# Minibinder replacements against transcription elongation factor Spt5

Target, Spt5: MGCVKLQKNKMTIMIFTVRVTVGRESTVINTLANRAQNMGLPIKAIFYPSELKGYIFMESDNNGVLEKLTSGVPHVRGLIERPVPLEQLKHFLESKKVDIKINRGDIVEIISGPFKGEKGKITRVDETKDEVTVEFLEAAVPIPITVAIDSVKLTQKGEENK

Starting binder: NEEIEEDRYIYFYIFDGKSQAYKGVIKFIKKGNKEYVEFYFESEEIELSELALLIYLKIVQDYYEYKGIKKGKIKKLKQ

Co-folded model of the target and the binder:
Amino acid sequence: MGCVKLQKNKMTIMIFTVRVTVGRESTVINTLANRAQNMGLPIKAIFYPSELKGYIFMESDNNGVLEKLTSGVPHVRGLIERPVPLEQLKHFLESKKVDIKINRGDIVEIISGPFKGEKGKITRVDETKDEVTVEFLEAAVPIPITVAIDSVKLTQKGEENK
Amino acid sequence: NEEIEEDRYIYFYIFDGKSQAYKGVIKFIKKGNKEYVEFYFESEEIELSELALLIYLKIVQDYYEYKGIKKGKIKKLKQ
Repeated sequence: MGCVKLQKNKMTIMIFTVRVTVGRESTVINTLANRAQNMGLPIKAIFYPSELKGYIFMESDNNGVLEKLTSGVPHVRGLIERPVPLEQLKHFLESKKVDIKINRGDIVEIISGPFKGEKGKITRVDETKDEVTVEFLEAAVPIPITVAIDSVKLTQKGEENK
Repeated sequence: NEEIEEDRYIYFYIFDGKSQAYKGVIKFIKKGNKEYVEFYFESEEIELSELALLIYLKIVQDYYEYKGIKKGKIKKLKQ
């Protein structure tokens, strides 16, 4: 699998946007998929990214087919006639780095290990070792601990957060 | 219930050459400051031809391979 290279076929990529009622996206995508299957329509793919409420994207070579597919479907608000370039959709397919700058002064929560659930202030960042030093907020005496950066999540930016 | 609250996902359907629809989910699981990718696909519940699987991989894998994203596991979807 990893050594086998799939041949690209992207001479023409036509992706269209369907507006749907917010909160009904999963219902609508299932309805559209079933209709396309039952009607034998030439749909290539349908997808719904959870970060974008109220929209579903459909890939097909034929805009007229999409109008037929979406007509009369509950919770469909409309079909946007202009196709969407794949470049504008790439960010949904990428792994995102969550706010990755952990800086001195930031407030974090520990998400793994024996201190899971504790909140503290970053006092040191060692990017070479991918480690941070955290002082717990609730301790009467500052108690520094050093953990991997992946063991914390940012809960509040420090005073340098602009 | 523990990792789902802040995870994002993409529901998708890939159609084969006979207009059969195959459901899948791409989950982006937050772990620290990174997102890890898992793929869930209906293939274990449905006899999917090798060609249909390659069509699925062509659309998604070309994009993820370009970005260096680690391949996910194919898992059975709950009906």

All structures and binding effects here were computed rather than measured, and may be mistaken.

## The third strand and the Arg8 loop

The first candidate, Lys34→Arg, was predicted to bind about as well as the starting binder, which remained the template. Lys34 only grazed target Lys96 and Asp150, and arginine made no stable contact, so little seemed to be at stake.

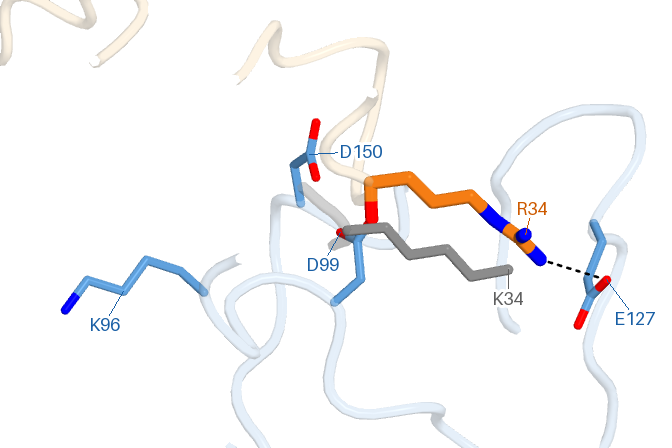
Lys34→Arg near target Lys96 and Asp150, with the old side chain gray, the new one orange and target residues blue. Only one of the repeated predictions is pictured each time, with dashes for its possible hydrogen bonds; the discussion ignores those that don't recur across predictions.

For Glu35→Tyr, predicted affinity went down. Glu35 had hydrogen-bonded to target Ser95 and the Lys96 backbone, whereas tyrosine merely rested against Ser95 and Lys97. Ring packing apparently could not replace those polar links.

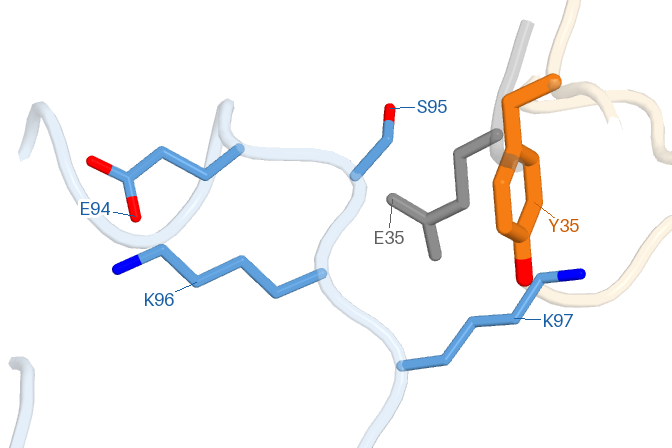
Glu35→Tyr with target Ser95, Lys96 and Lys97.

Arg8→Trp/Gln20→Tyr/Tyr63→Lys lost to the template in modelled binding. Arg8 had formed a salt bridge with target Glu51 and hydrogen bonds to the Phe92 and Glu94 backbones; tryptophan offered only packing. Lys63 lacked the tyrosine's contact with target Leu93, position 20 stayed marginal, and the pose shifted. Losing the arginine network was a plausible cause, though not an isolated one.

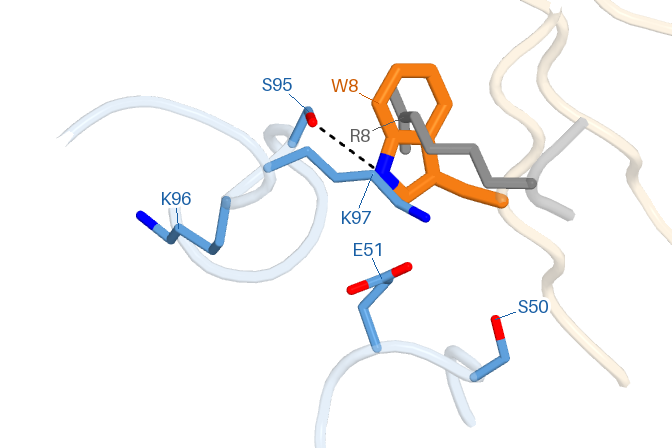
Arg8→Trp near target Glu51 and Ser95, with the old binder overlaid on the new pose.

With Arg8→Gln/Ile69→Leu/Lys71→Gly, engagement was expected to be severely impaired. No reliable pose emerged, so there were no new contacts to read. Of the original three residues, only Arg8 had been much involved with the target, making its lost charge the leading suspect.

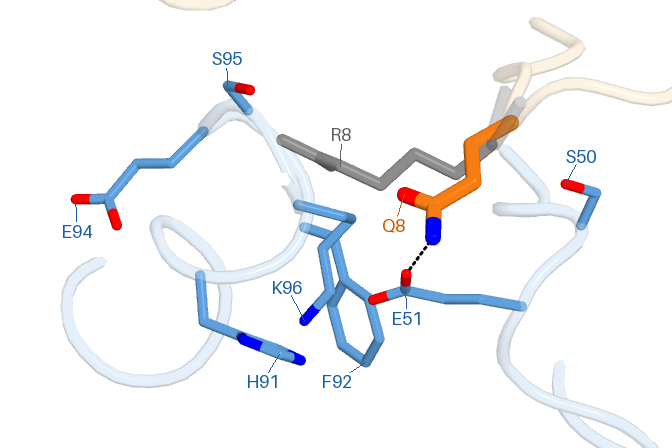
Arg8→Gln with target Glu51, Phe92 and Glu94.

## The helix start and the third strand

Glu50→Ser raised predicted affinity and became the template. The glutamate had no lasting contact, while serine hydrogen-bonded to target Glu59 through both side chain and backbone and nestled against Ile13 and Leu86. A small hydroxyl probably suited this spot better than a second carboxylate beside the target's acid.

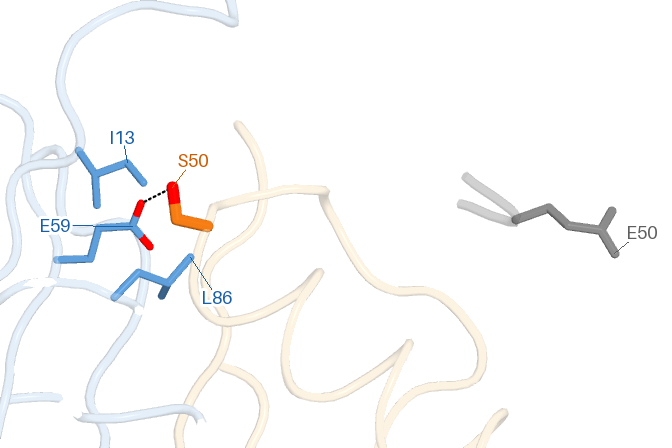
Glu50→Ser among target Ile13, Glu59 and Leu86, with the old binder overlaid on the new pose.

Between Glu35→Met and the template, the computed advantage went to the template. Methionine touched target Val98 but gave up the hydrogen bond to the Lys96 backbone, and the pose moved. As with tyrosine, a more hydrophobic side chain seemed a poor trade for that bond.

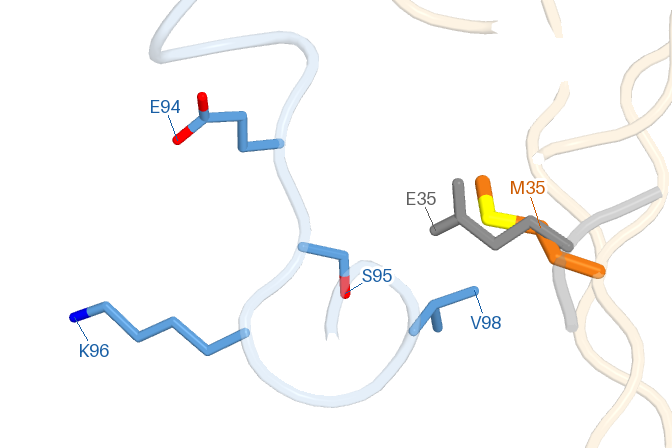
Glu35→Met with target Lys96 and Val98.

## The first two strands and the Arg8 loop

Ile10→Lys/Tyr11→Glu/Ser19→Lys was predicted to weaken engagement greatly. Ile10 had sat against target Phe47, Pro49, Phe92 and Leu93. Lysine there lost Leu93 but reached Glu51 and the Phe92 backbone, while binder Arg8 lost its own bond to Phe92. Glu11 gained a hydrogen bond to target Ser26, and Lys19 dropped one to the Leu41 backbone. Putting a charge on the hydrophobic patch looked the likeliest problem.

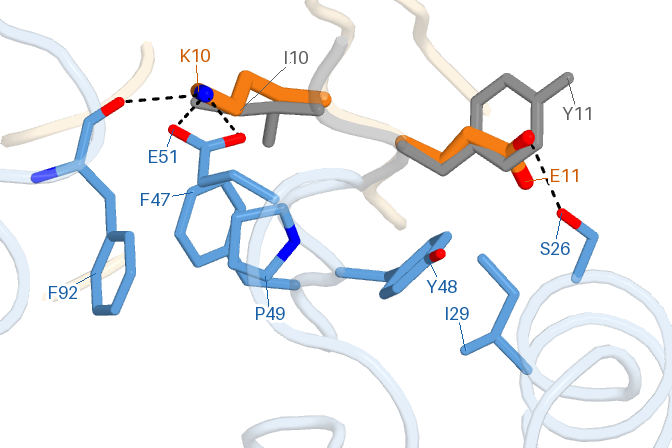
Ile10→Lys and Tyr11→Glu with target Ser26, Phe47, Tyr48, Glu51 and Phe92.

Predicted affinity fell sharply with Arg8→Lys alone. Lysine kept the salt bridge to target Glu51 but lost the hydrogen bonds to the Phe92 and Glu94 backbones, and the pose shifted. Charge was evidently insufficient: arginine's branched guanidinium can engage several acceptors over a wider span than lysine's single amine.

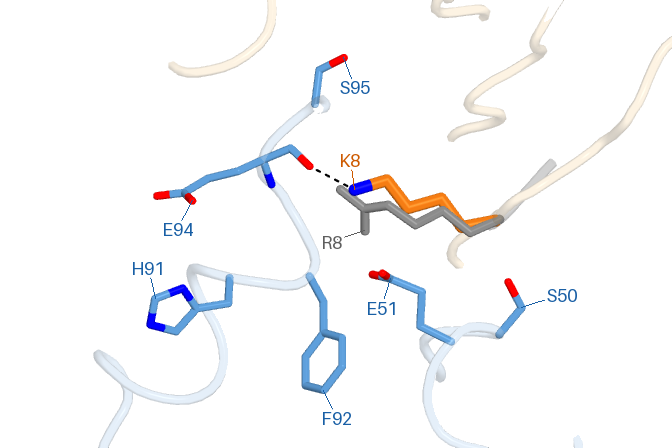
Arg8→Lys near target Glu51, Phe92 and Glu94, with the old binder overlaid on the new pose.

Against Ala21→His, the template won the predicted binding comparison by a wide margin. Alanine had touched target Gln37 and bonded to it through its backbone. Histidine added contacts with Ala33 and Asn34, but the binder moved and its Ser19 lost target Gly40 and Leu41. The ring may have been too bulky for this approach to the target helix.

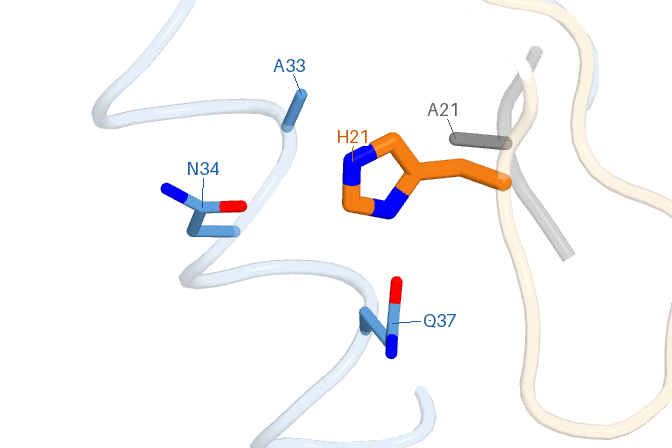
Ala21→His with target Ala33, Asn34 and Gln37.

## The first strand and the helix

Taking on Tyr13→Ser/Gly32→Lys/Ser50→Asn was expected to impair binding badly, and no trustworthy pose was found. Tyr13 had covered target Ile29, Asn30, Ala33 and Ile46 and hydrogen-bonded to Asn30, a surface serine could hardly span. Binder Ser50's fit at target Glu59 was also at risk, while Gly32 had no regular contact. The blame could not be divided.

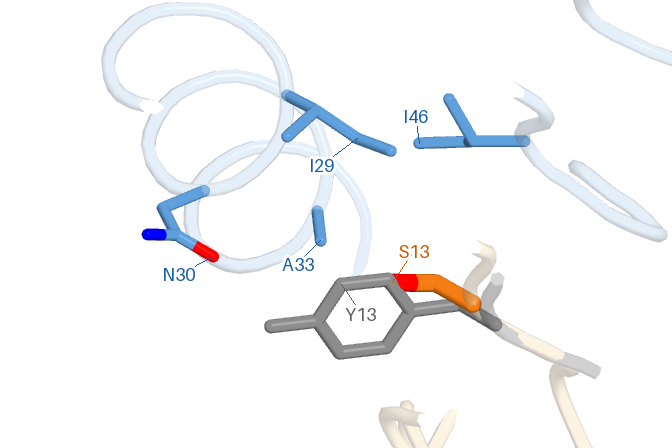
Tyr13→Ser with target Ile29, Asn30, Ala33 and Ile46.

Tyr11→Glu/Lys30→Gln/Leu51→Ile moved predicted affinity up, and all three were carried forward. Ile51 kept leucine's contacts with target Ile15, Ala45 and Phe47 and added packing against Glu59 and Leu89. Glu11 traded the ring's packing for a hydrogen bond to target Ser26 and contact with Ile29, retaining backbone pairing with Tyr48. Gln30 only brushed target Lys97. Either fuller packing or the new bond could have helped, and Glu11 now seemed an unlikely sole cause of the earlier drop.

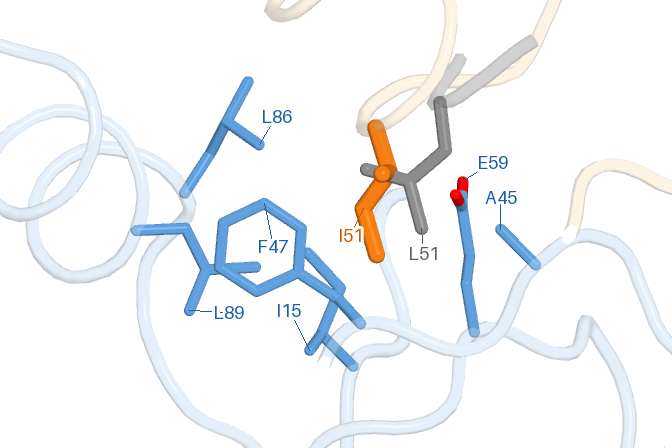
Leu51→Ile among target Ile15, Ala45, Phe47, Glu59 and Leu89.

Ile10→Asn/Glu47→Phe/Lys58→Glu trailed the template by far in modelled binding and gave no dependable pose. It removed the isoleucine from the target's Phe47/Phe92 patch and reversed the charge of Lys58, which had hydrogen-bonded to the target Leu93 backbone. Glu47 had been peripheral. A polar residue at position 10 again accompanied a large loss, though again with other replacements.

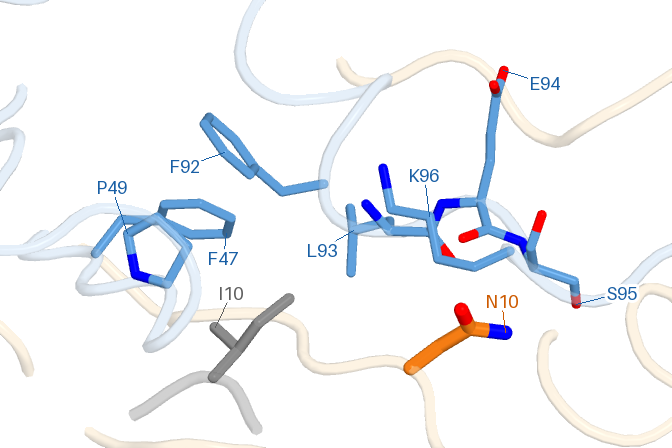
Ile10→Asn near target Phe47, Pro49, Phe92 and Leu93, with the variant overlaid on the earlier design's pose.

## The paired strand and surrounding loops

With Arg8→Ser/Ile14→Leu/Gln20→Lys, engagement was predicted to suffer heavily. Serine still touched target Glu51 but made neither the salt bridge nor the backbone hydrogen bonds. Lys20 lost glutamine's hydrogen bond to target Gln37, and position 14 remained a faint contact. Given the isolated lysine result, position 8 probably explained much of the loss.

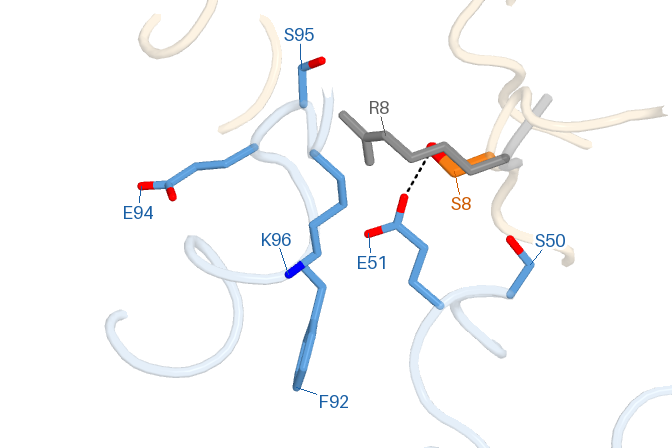
Arg8→Ser with target Glu51, Phe92 and Glu94.

Glu11→Leu/Glu45→Lys/Glu47→Lys lowered predicted affinity. Leucine packed against target Ser26, Ile29 and Tyr48 without the Ser26 hydrogen bond, and neither lysine found a partner in place of the glutamates' glancing contacts. The pose shifted, pulling binder Ile10 off target Phe47 and Phe92. Either the missing bond or the two charge reversals might have been responsible.

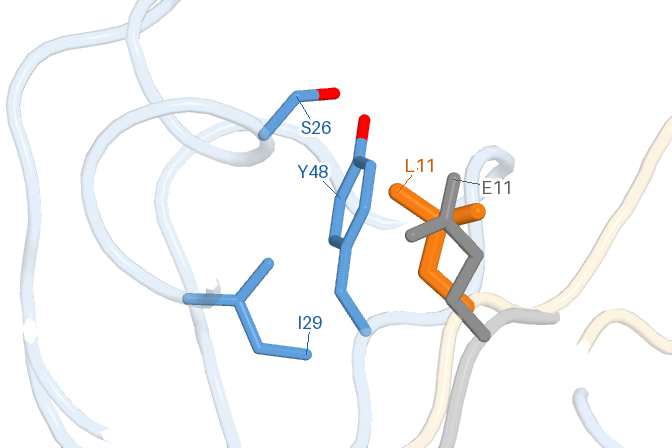
Glu11→Leu with target Ser26, Ile29 and Tyr48.

Glu5→Ile/Ile14→Leu/Ser19→Lys beat the template in computed binding and replaced it. Glu5 had made no consistent contact, but Ile5 packed against target Leu154 and paired backbones with Thr155. Leu14 settled onto target Ala45, while Lys19 gave up hydrogen bonds to the Gly40 and Leu41 backbones and rested on Gly40 and Pro42. Binder Asp7, Lys31 and Gly32 also picked up target Lys153, Ile111 and Val152, respectively. This extra contact area plausibly drove the gain, although no replacement was tested alone.

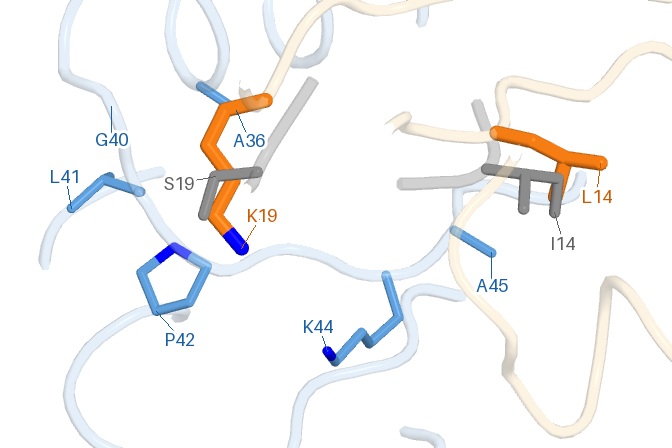
Ser19→Lys and Ile14→Leu with target Gly40, Leu41, Pro42 and Ala45.

Adding Glu3→Arg/Tyr9→Phe/Ala21→Val was expected to impair engagement strongly. Position 3 stayed marginal, and Phe9 reproduced tyrosine's contacts with target Tyr48 and Ser50. Val21 touched target Gln37 but lost alanine's backbone hydrogen bond to it, and binder Leu14, Lys19 and Glu47 each shed a contact. Crowding at position 21 would fit the histidine result, though the contacts did not fully explain so large a drop.

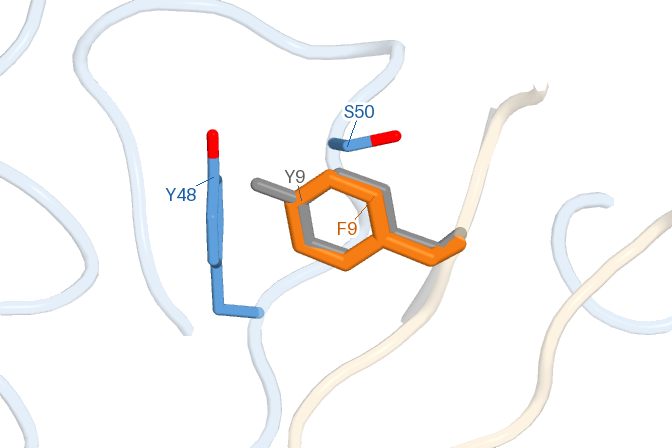
Tyr9→Phe with target Tyr48 and Ser50.

## The whole interface

The best design carried Glu5→Ile/Tyr11→Glu/Ile14→Leu/Ser19→Lys/Lys30→Gln/Glu50→Ser/Leu51→Ile. It was predicted to bind far better than the starting binder, with a confidently modelled interface.

Final binder: NEEIIEDRYIEFYLFDGKKQAYKGVIKFIQKGNKEYVEFYFESEEIELSSIALLIYLKIVQDYYEYKGIKKGKIKKLKQ

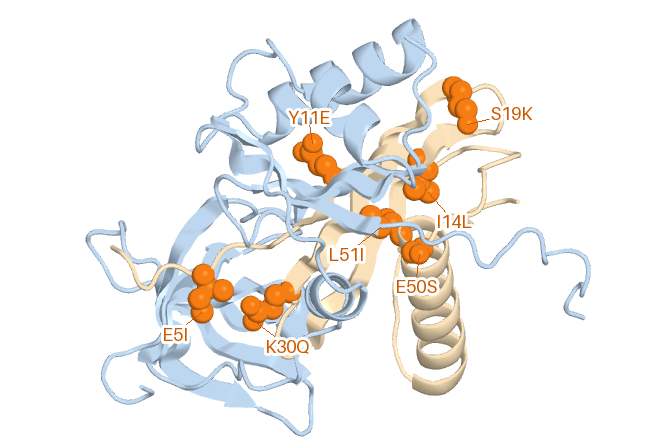
The final complex, with the target pale blue, the binder pale orange and side chains that differ from the start as orange spheres.

The predictions favored a binder whose first strand paired with target Ile46, Tyr48 and Ser50. Along it, they favored hydrophobic Ile10 on the target's Phe47/Phe92 patch and aromatic Tyr13 and Phe15 against the helix around target Ala33, although Phe15 was never varied. Just before that strand, position 8 needed arginine, apparently to link target Glu51 with the Phe92 and Glu94 backbones.

At the helix start, the models preferred small, polar Ser50 facing target Glu59. Hydrophobic Ile51 beside it, Glu11 at target Ser26 and Ile5 on target Leu154 all belonged to favored combinations, without individual proof.

The predictions argued against replacing Arg8 even with lysine, putting polar residues at position 10, enlarging Ala21, or exchanging Glu35's hydrogen bond for hydrophobic bulk.